Editing a nanobody against an archaeal NifU domain

The target was an archaeal protein with a NifU N-terminal domain, a family associated with iron-sulfur cluster assembly. Its binding site was a mostly helical surface mixing charged and greasy side chains, with loops at the edges.

Target sequence: MKTDSIYKEELMDIYSEKLNFGKLKNKTNSGTLKNPGCEDEFTLELDIKKGKINDAKFHGTGCVISTVSVSVLTEKIKGMDLENAKKLTKKDLDHLLGIEIIPTRIKCELLSLEILKRIK

The binder was a nanobody, numbered here straight along its chain.

Starting sequence: QVKLQESGGGLVQPGGSLRLSCASSVPVSSINSMGWYRQAPGKQRELVAGISRRGILYYADSVKGRFTISRDDAKNTVFLQMNSLTTEDTAVYYCNAFARSGGPLKEYWGQGTQVTVSS

In silico complex, binder last:
């Protein structure tokens, strides 16, 4: 109960901002991935210039955890080299979210990173 | 705007200790997450230690057991106690905050403080 309530409060704060949700006007790269066996599906769009991520947005559908994870990831990767951004980990995401995502929800959390790793 | 000011860097011998401080212009208790990143020459900036608003702690494997992050709400400061330092710890250390300051969630960085571990 308290653990679920705490997750919900933190995640809903981030979720309500809709940070970086949408489509880029000048995307150069994108990736789409769906979690096996569930409804989570997101597209990550990047504007990459000289190997650096100038801008990032995402769209799609999914649970609160997967949505907020890709939202904070898109903000974090702005200004990073693409190759360095692909090295981000679960620990980086937990730090950005301000909470540790429990093992039963890891698949939702990591969808964002898996999309990023597939973008050429 | 969130302003972050680091202090406590310097030159230290292997096996020595340093304590870094990061003062915040806003209550640290209101910041979603704070942490310390480091960047050695020719390397990418990496998260070393982090602390969430609710006190959840993160450590990179390379520093686990040697570094301790803590937060003092009364002083509006986050600390990084660094023990058993090695030359591999030589880097610029940056304070980082992921916070809302009158707007959407954004990332804020300090200017960095040099830590040099050398004989």
């Amino acid at each position: 109960m308290k653990t679920d309530s705490i997750y919900k409060e933190e995640l809903m704060d981030i979720y309500s901002e809709k940070l970086n949700f949408g489509k880029l006007k000048n995307k150069t790269n994108s990736g789409t991935l769906k979690n096996p066996g569930c409804e989570d599906e997101f597209t990550l769009e990047l504007d990459i210039k000289k190997g650096k991520i100038n801008d990032a947005k995402f769209h799609g559908t999914g649970c609160v955890i997967s949505t907020v994870s890709v939202s904070v990831l898109t903000e974090k990767i702005k200004g990073m080299d693409l190759e360095n951004a692909k090295k981000l980990t679960k620990k980086d995401l937990d730090h950005l979210l301000g909470i540790e995502i429990i093992p039963t929800r890891i698949k939702c959390e990591l969808l964002s990173l898996e999309i990023l790793k597939r973008i050429k | 705007q969130v302003k972050l000011q680091e202090s406590g860097g310097g030159l230290v011998q292997p096996g020595g200790s340093l304590r870094l401080s990061c003062a915040s212009s806003v209550p640290v208790s209101s910041i979603n997450s704070m942490g310390w990143y480091r960047q050695a020459p020719g390397k990418q900036r990496e998260l070393v230690a982090g602390i969430s608003r609710r006190g959840i702690l993160y450590y990179a494997d390379s520093v686990k057991g040697r570094f301790t992050i803590s937060r003092d709400d009364a002083k509006n400061t986050v600390f990084l106690q660094m023990n058993s330092l090695t030359t591999e710890d030589t880097a610029v250390y940056y304070c980082n905050a992921f916070a809302r300051s009158g707007g959407p969630l954004k990332e804020y960085w300090g200017q960095g403080t040099q830590v040099t571990v050398s004989s």

In the starting model, CDR2 lay along the target's Lys91 to Ile99 stretch, CDR3 reached Glu17, Val72, Glu75, Lys76 and Leu96, and CDR1 and the framework both met His95. Each round edited the best design so far, called the parent. All structures and outcomes here were computed, and none was checked by experiment.

Round 1. When alanine in place of Tyr58 (CDR2) and isoleucine in place of Asn96 (CDR3) were introduced, predicted binding was greatly weakened. Tyr58 had rested on the target's Asp94 and His95 and hydrogen-bonded to the backbone of Asp94 and Ile99, while Asn96 only grazed His95. The variant had no reliable pose. Neither new side chain can hydrogen-bond, which may have mattered, but the blame could not be divided.

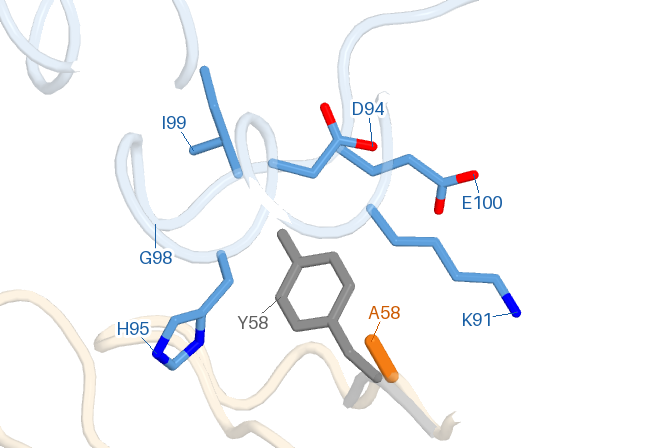
Alanine in place of Tyr58, laid onto the parent's pose near target Asp94, His95 and Ile99, with the old side chain gray, the new one orange and target residues blue. Here and below, any dashes link polar atoms that lie close in one sampled model; only those that persist from model to model count as bonds in the text.

Round 2. The binder with arginine in place of Lys106 in CDR3 roughly matched the parent in predicted binding. Arginine kept the salt bridge to the target's Glu75 but sat near the like charge of Lys78, and the binder's Arg54 left target Ile6. One positive side chain seemed as good as the other, so the parent stayed.

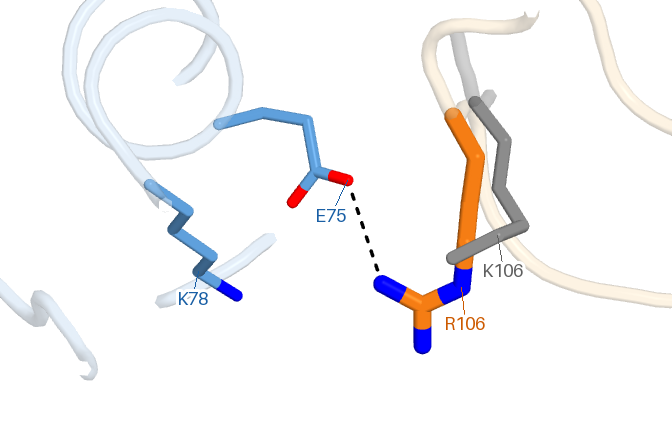
Arginine in place of Lys106, with target Glu75 and Lys78.

Round 3. The variant with lysine in place of Pro104 in CDR3 was predicted to be a weaker binder than the parent. Both residues merely brushed the target's Glu17, so contacts did not explain the drop. Proline restricts the backbone and may have helped hold the loop in shape.

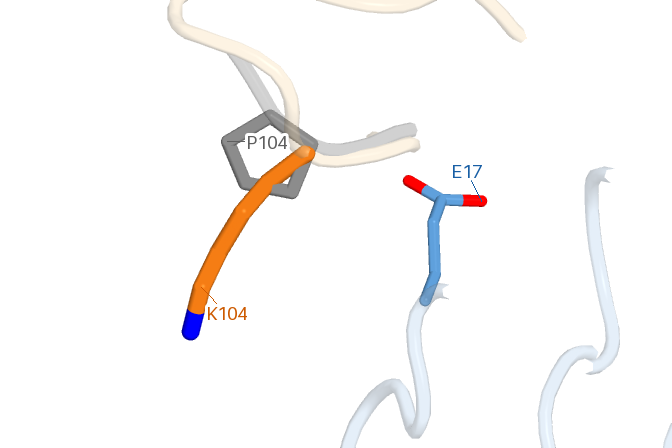
Lysine in place of Pro104, with target Glu17.

Round 4. Against the parent, tyrosine in place of Arg54 (CDR2) with asparagine in place of Leu105 (CDR3) likely tied on predicted binding. Tyr54 kept arginine's contact with the target's Ile6 and added Glu10. Leu105 had skimmed several target residues, whereas Asn105 hydrogen-bonded to Glu17 through both backbone and side chain. Other contacts formed too, though the binder's Phe98 slipped off Glu75. A busier interface brought no clear gain, and neither edit was kept.

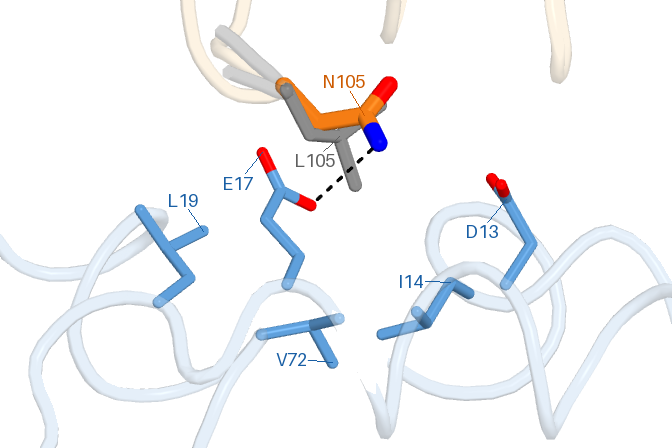
Asparagine in place of Leu105, with target Ile14, Glu17 and Leu19.

Round 5. Tyrosine in place of Met34 (CDR1) and asparagine in place of Phe98 (CDR3) presumably made the binder far inferior to the parent, going by the prediction. Met34 had hardly met the target's His95, but Phe98 had covered Val72, Glu75 and Leu96. No dependable pose emerged. A small polar amide would be a poor cover for that largely greasy patch, although the bulky tyrosine could also have disturbed the nanobody's fold.

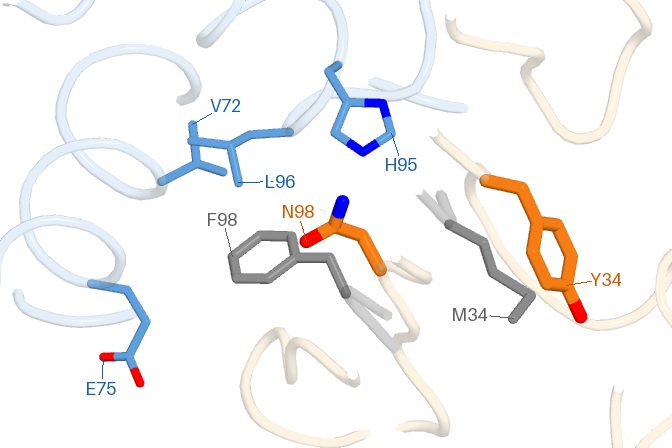
Asparagine in place of Phe98 and tyrosine in place of Met34, with target Val72, Glu75, His95 and Leu96.

Round 6. With tyrosine in place of Pro104 and arginine in place of Leu105, the parent was expected to remain much the better binder. The original CDR3 pair had touched the target only lightly, around Glu17, yet the variant could not be placed with confidence. Losing the proline may again have unsettled the loop, and arginine may have fitted badly where leucine and asparagine had been tolerated.

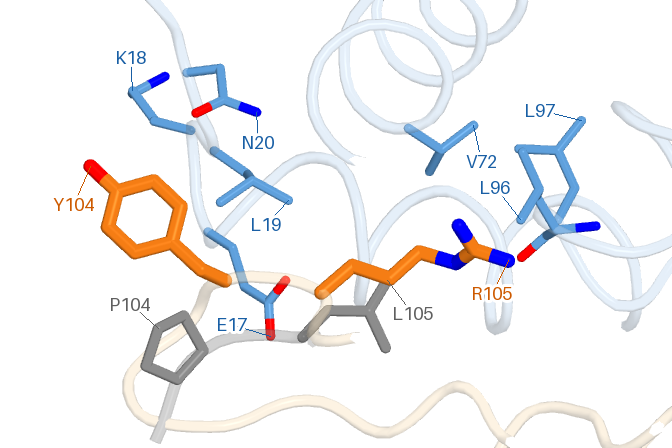
Arginine in place of Leu105 and tyrosine in place of Pro104, laid onto the parent's pose near target Glu17, Leu19 and Val72.

Round 7. When serine in place of Gly50 (CDR2) and aspartate in place of Glu107 (CDR3) were introduced, modelled binding fell sharply. Gly50 had sat at the edge of contact with the target's His95, and Glu107 had lain against Lys76 in a salt bridge. The variant's pose was uncertain. Serine may have crowded the histidine, or the shorter aspartate may have reached the lysine poorly.

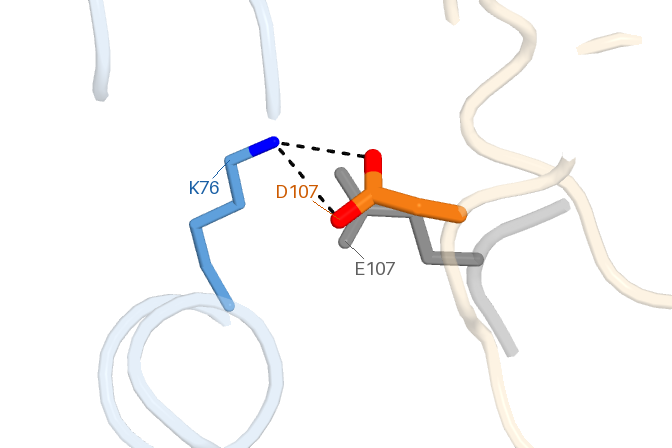
Aspartate in place of Glu107, with target Lys76.

Round 8. The binder with leucine in place of Phe98 and arginine in place of Pro104 badly underperformed the parent in the prediction. No convincing pose was found. Leucine stayed greasy but lacked the broad ring that had spanned the target's Val72, Glu75 and Leu96. Since replacing Pro104 alone had already been costly, this round could not establish that the ring was required.

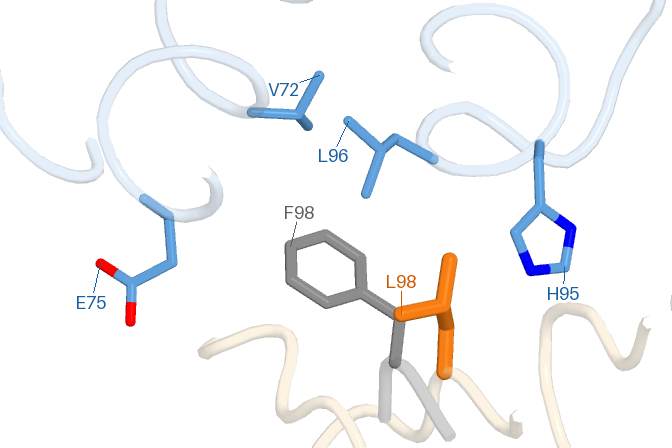
Leucine in place of Phe98, with target Val72, Glu75 and Leu96.

Round 9. The variant with alanine in place of Phe98 and isoleucine in place of Arg100, both in CDR3, was computed to be a far weaker binder than the parent. It too lacked a trustworthy pose. Alanine was too small to cover the target's Val72 and Leu96, and isoleucine could not reproduce arginine's salt bridge to Glu17. Either loss could have been responsible.

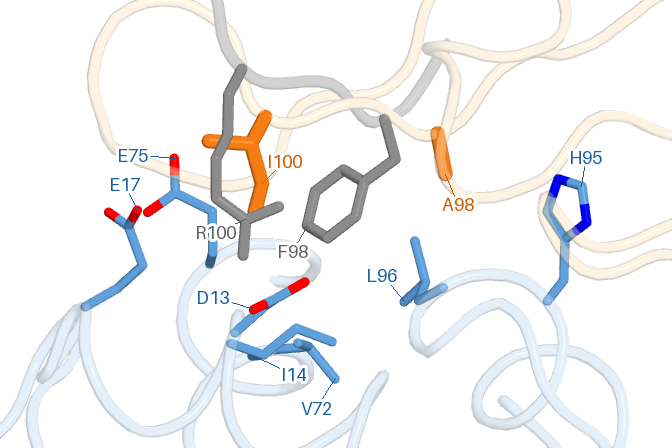
Alanine in place of Phe98 and isoleucine in place of Arg100, with target Glu17, Val72 and Leu96.

Round 10. Against the parent, asparagine in place of both Arg53 and Tyr58 in CDR2 likely won on predicted binding. Asn53 gave up the salt bridge to the target's Glu10. Asn58 traded tyrosine's contacts for a hydrogen bond to the backbone of Lys91, and the binder's Leu47 settled against that lysine. The ring at 58 was evidently dispensable, and a compact polar group may have let the surfaces seat better. Neither edit was tested alone, and both entered the new parent.

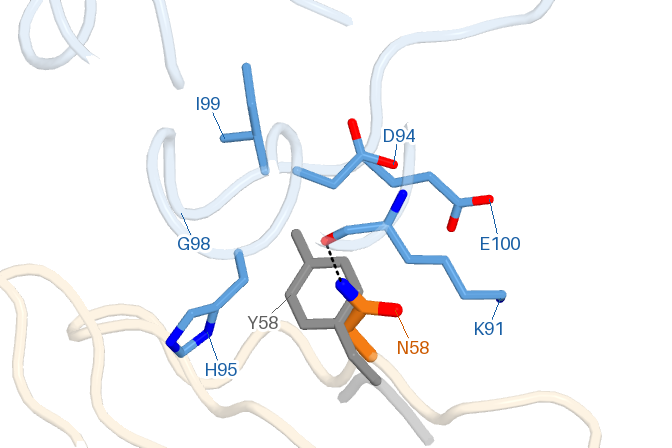
Asparagine in place of Tyr58, with target Lys91, Asp94, His95 and Ile99.

Round 11. Proline in place of Gly35 (CDR1) and phenylalanine in place of Asn53 presumably left the binder far inferior to the parent in modelled binding. Phe53 found no lasting contact. Pro35 pressed on the target's His95, which glycine had only approached. That histidine gained contacts with the binder's Asn58 but lost Tyr37 and its hydrogen bond to Asn96, suggesting that the added bulk disturbed a snug fit.

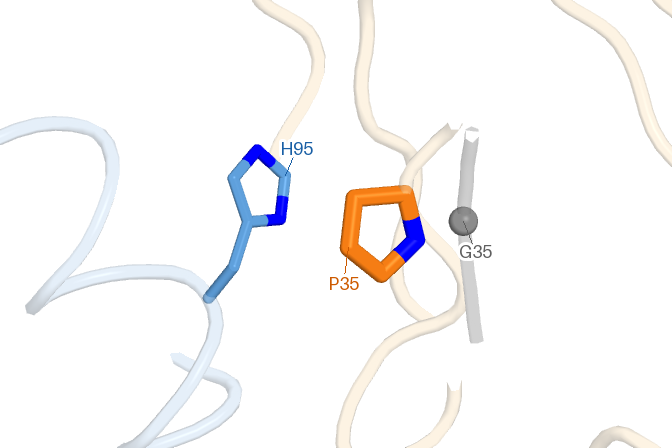
Proline in place of Gly35, with target His95.

Round 12. With histidine in place of Ile56 in CDR2, the parent was predicted to be outperformed. In the parent's model, isoleucine had leaned on the target's Tyr7. Histidine instead lay along Gly98, Ile99 and Glu100 and hydrogen-bonded to the Glu100 backbone. A flat ring with polar nitrogens plausibly suited this loop, offering both surface contact and a partner for its backbone. This lone edit was carried forward.

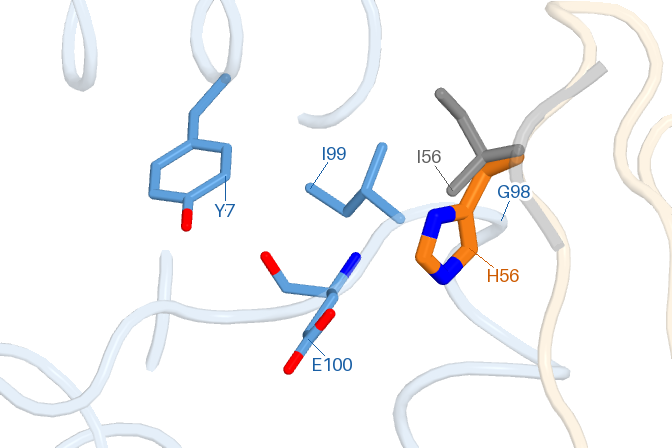
Histidine in place of Ile56, with target Tyr7, Gly98, Ile99 and Glu100.

Round 13. When glycine in place of Ser52 (CDR2) and lysine in place of Arg100 were introduced, predicted binding was essentially unchanged. Glycine lost serine's hydrogen bond to the backbone of the target's Gly98, while lysine preserved the salt bridge to Glu17. The binder's Leu105 lost its backbone bond to Glu17, but Arg54 picked up Glu9 and a salt bridge to Asp13. Gains and losses may have cancelled, and the parent stood.

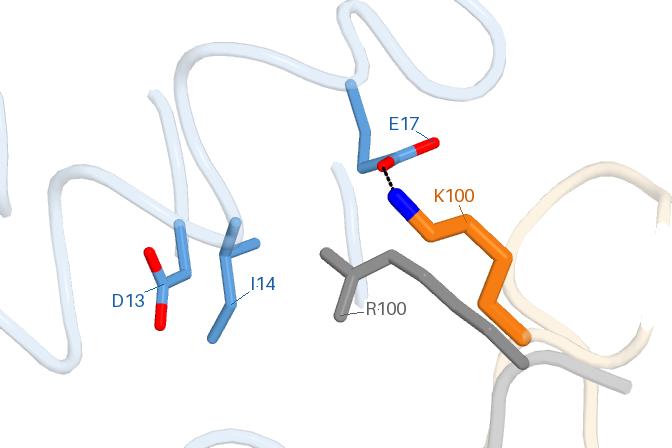
Lysine in place of Arg100, with target Asp13, Ile14 and Glu17.

Round 14. The binder with serine in place of Gly35 and histidine in place of Lys106 was expected to underperform the parent by a wide margin. Ser35 hydrogen-bonded to the target's His95, and His106 to Glu75, where both predecessors had made only faint contact. However, the binder's Ser33 lost its bond to the His95 backbone, Tyr37 came off His95, and Leu47 came off Lys91. As with proline, filling position 35 may have disrupted the neighboring contacts.

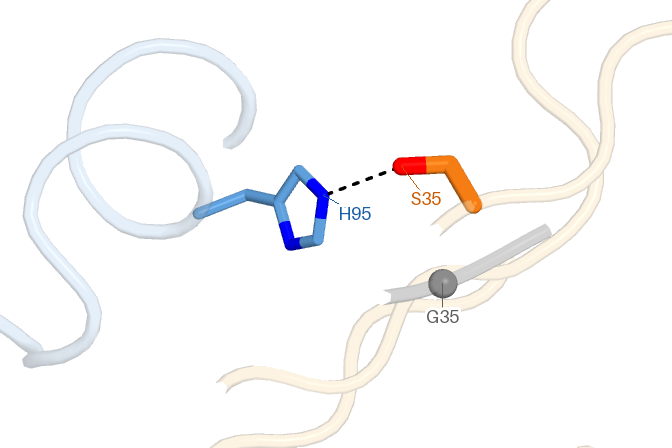
Serine in place of Gly35, with target His95.

Round 15. The variant with asparagine in place of His56 and tyrosine in place of Glu107 was a much weaker binder than the parent in the prediction. Asn56 hydrogen-bonded to the backbone of the target's Gly98 but lacked the ring's broad contact with that loop. Tyr107 touched Lys76 and Leu96 without a salt bridge, and the binder's Tyr37 lost its hydrogen bond to Lys76. Reduced loop contact or crowding by the new ring could have caused the drop.

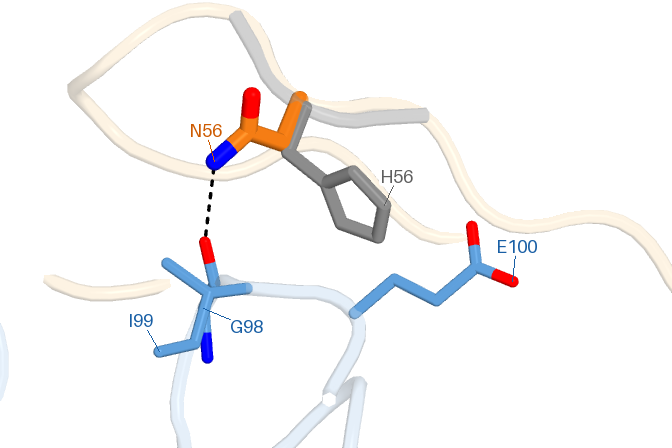
Asparagine in place of His56, with target Gly98, Ile99 and Glu100.

Round 16. Against the parent, aspartate in place of Asn96 with leucine in place of Glu107 likely won on predicted binding. Asp96 kept the hydrogen bond to the target's His95 and nestled closer, perhaps because a carboxylate is a strong acceptor for histidine. Leu107 still lay against Lys76, whose long hydrocarbon stem can suit a greasy neighbor, so the salt bridge there appeared optional. Both edits were kept, with the credit unresolved.

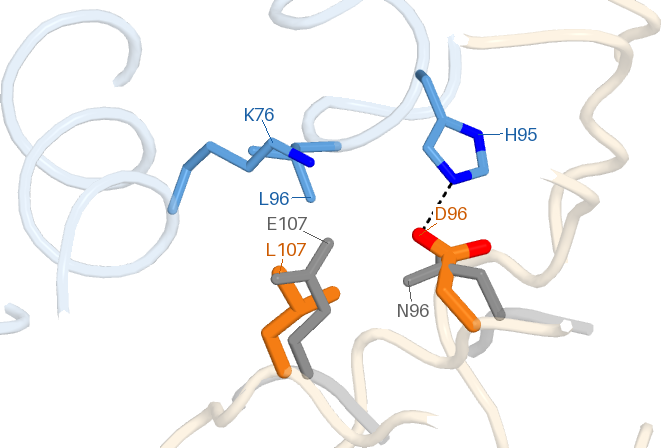
Leucine in place of Glu107 and aspartate in place of Asn96, with target Lys76, His95 and Leu96.

That design was the best overall, with a confidently modelled interface and predicted binding far better than at the start. It carried Asn53, His56, Asn58, Asp96 and Leu107.

Final sequence: QVKLQESGGGLVQPGGSLRLSCASSVPVSSINSMGWYRQAPGKQRELVAGISNRGHLNYADSVKGRFTISRDDAKNTVFLQMNSLTTEDTAVYYCDAFARSGGPLKLYWGQGTQVTVSS

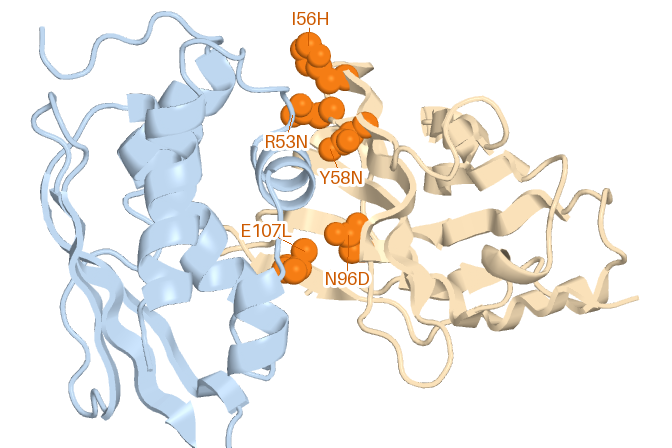
The final complex, with the target pale blue, the binder pale orange and side chains that differ from the start as orange spheres.

The predictions favored a close fit around the target's His95, provided by the binder's Ser33, Tyr37, Leu47 and a hydrogen-bonding aspartate at 96. Nearby, they favored a small polar residue at 58 for the backbone of target Lys91, a lysine also held by the binder's Tyr59 and Asp61, and histidine at 56 along the target's Gly98 and Ile99.

In CDR3, the favored designs kept phenylalanine at 98 over the target's Val72 and Leu96 and a positive side chain at 100 for Glu17. Leucine at 107 suited target Lys76, with the binder's Tyr37 supplying a hydrogen bond.

The predictions argued against replacing Pro104, shrinking Phe98, or adding a side chain at Gly35 or Gly50, though only the proline was tested alone. Above all, they did not reward new contacts that came at the cost of the fit around the target's His95.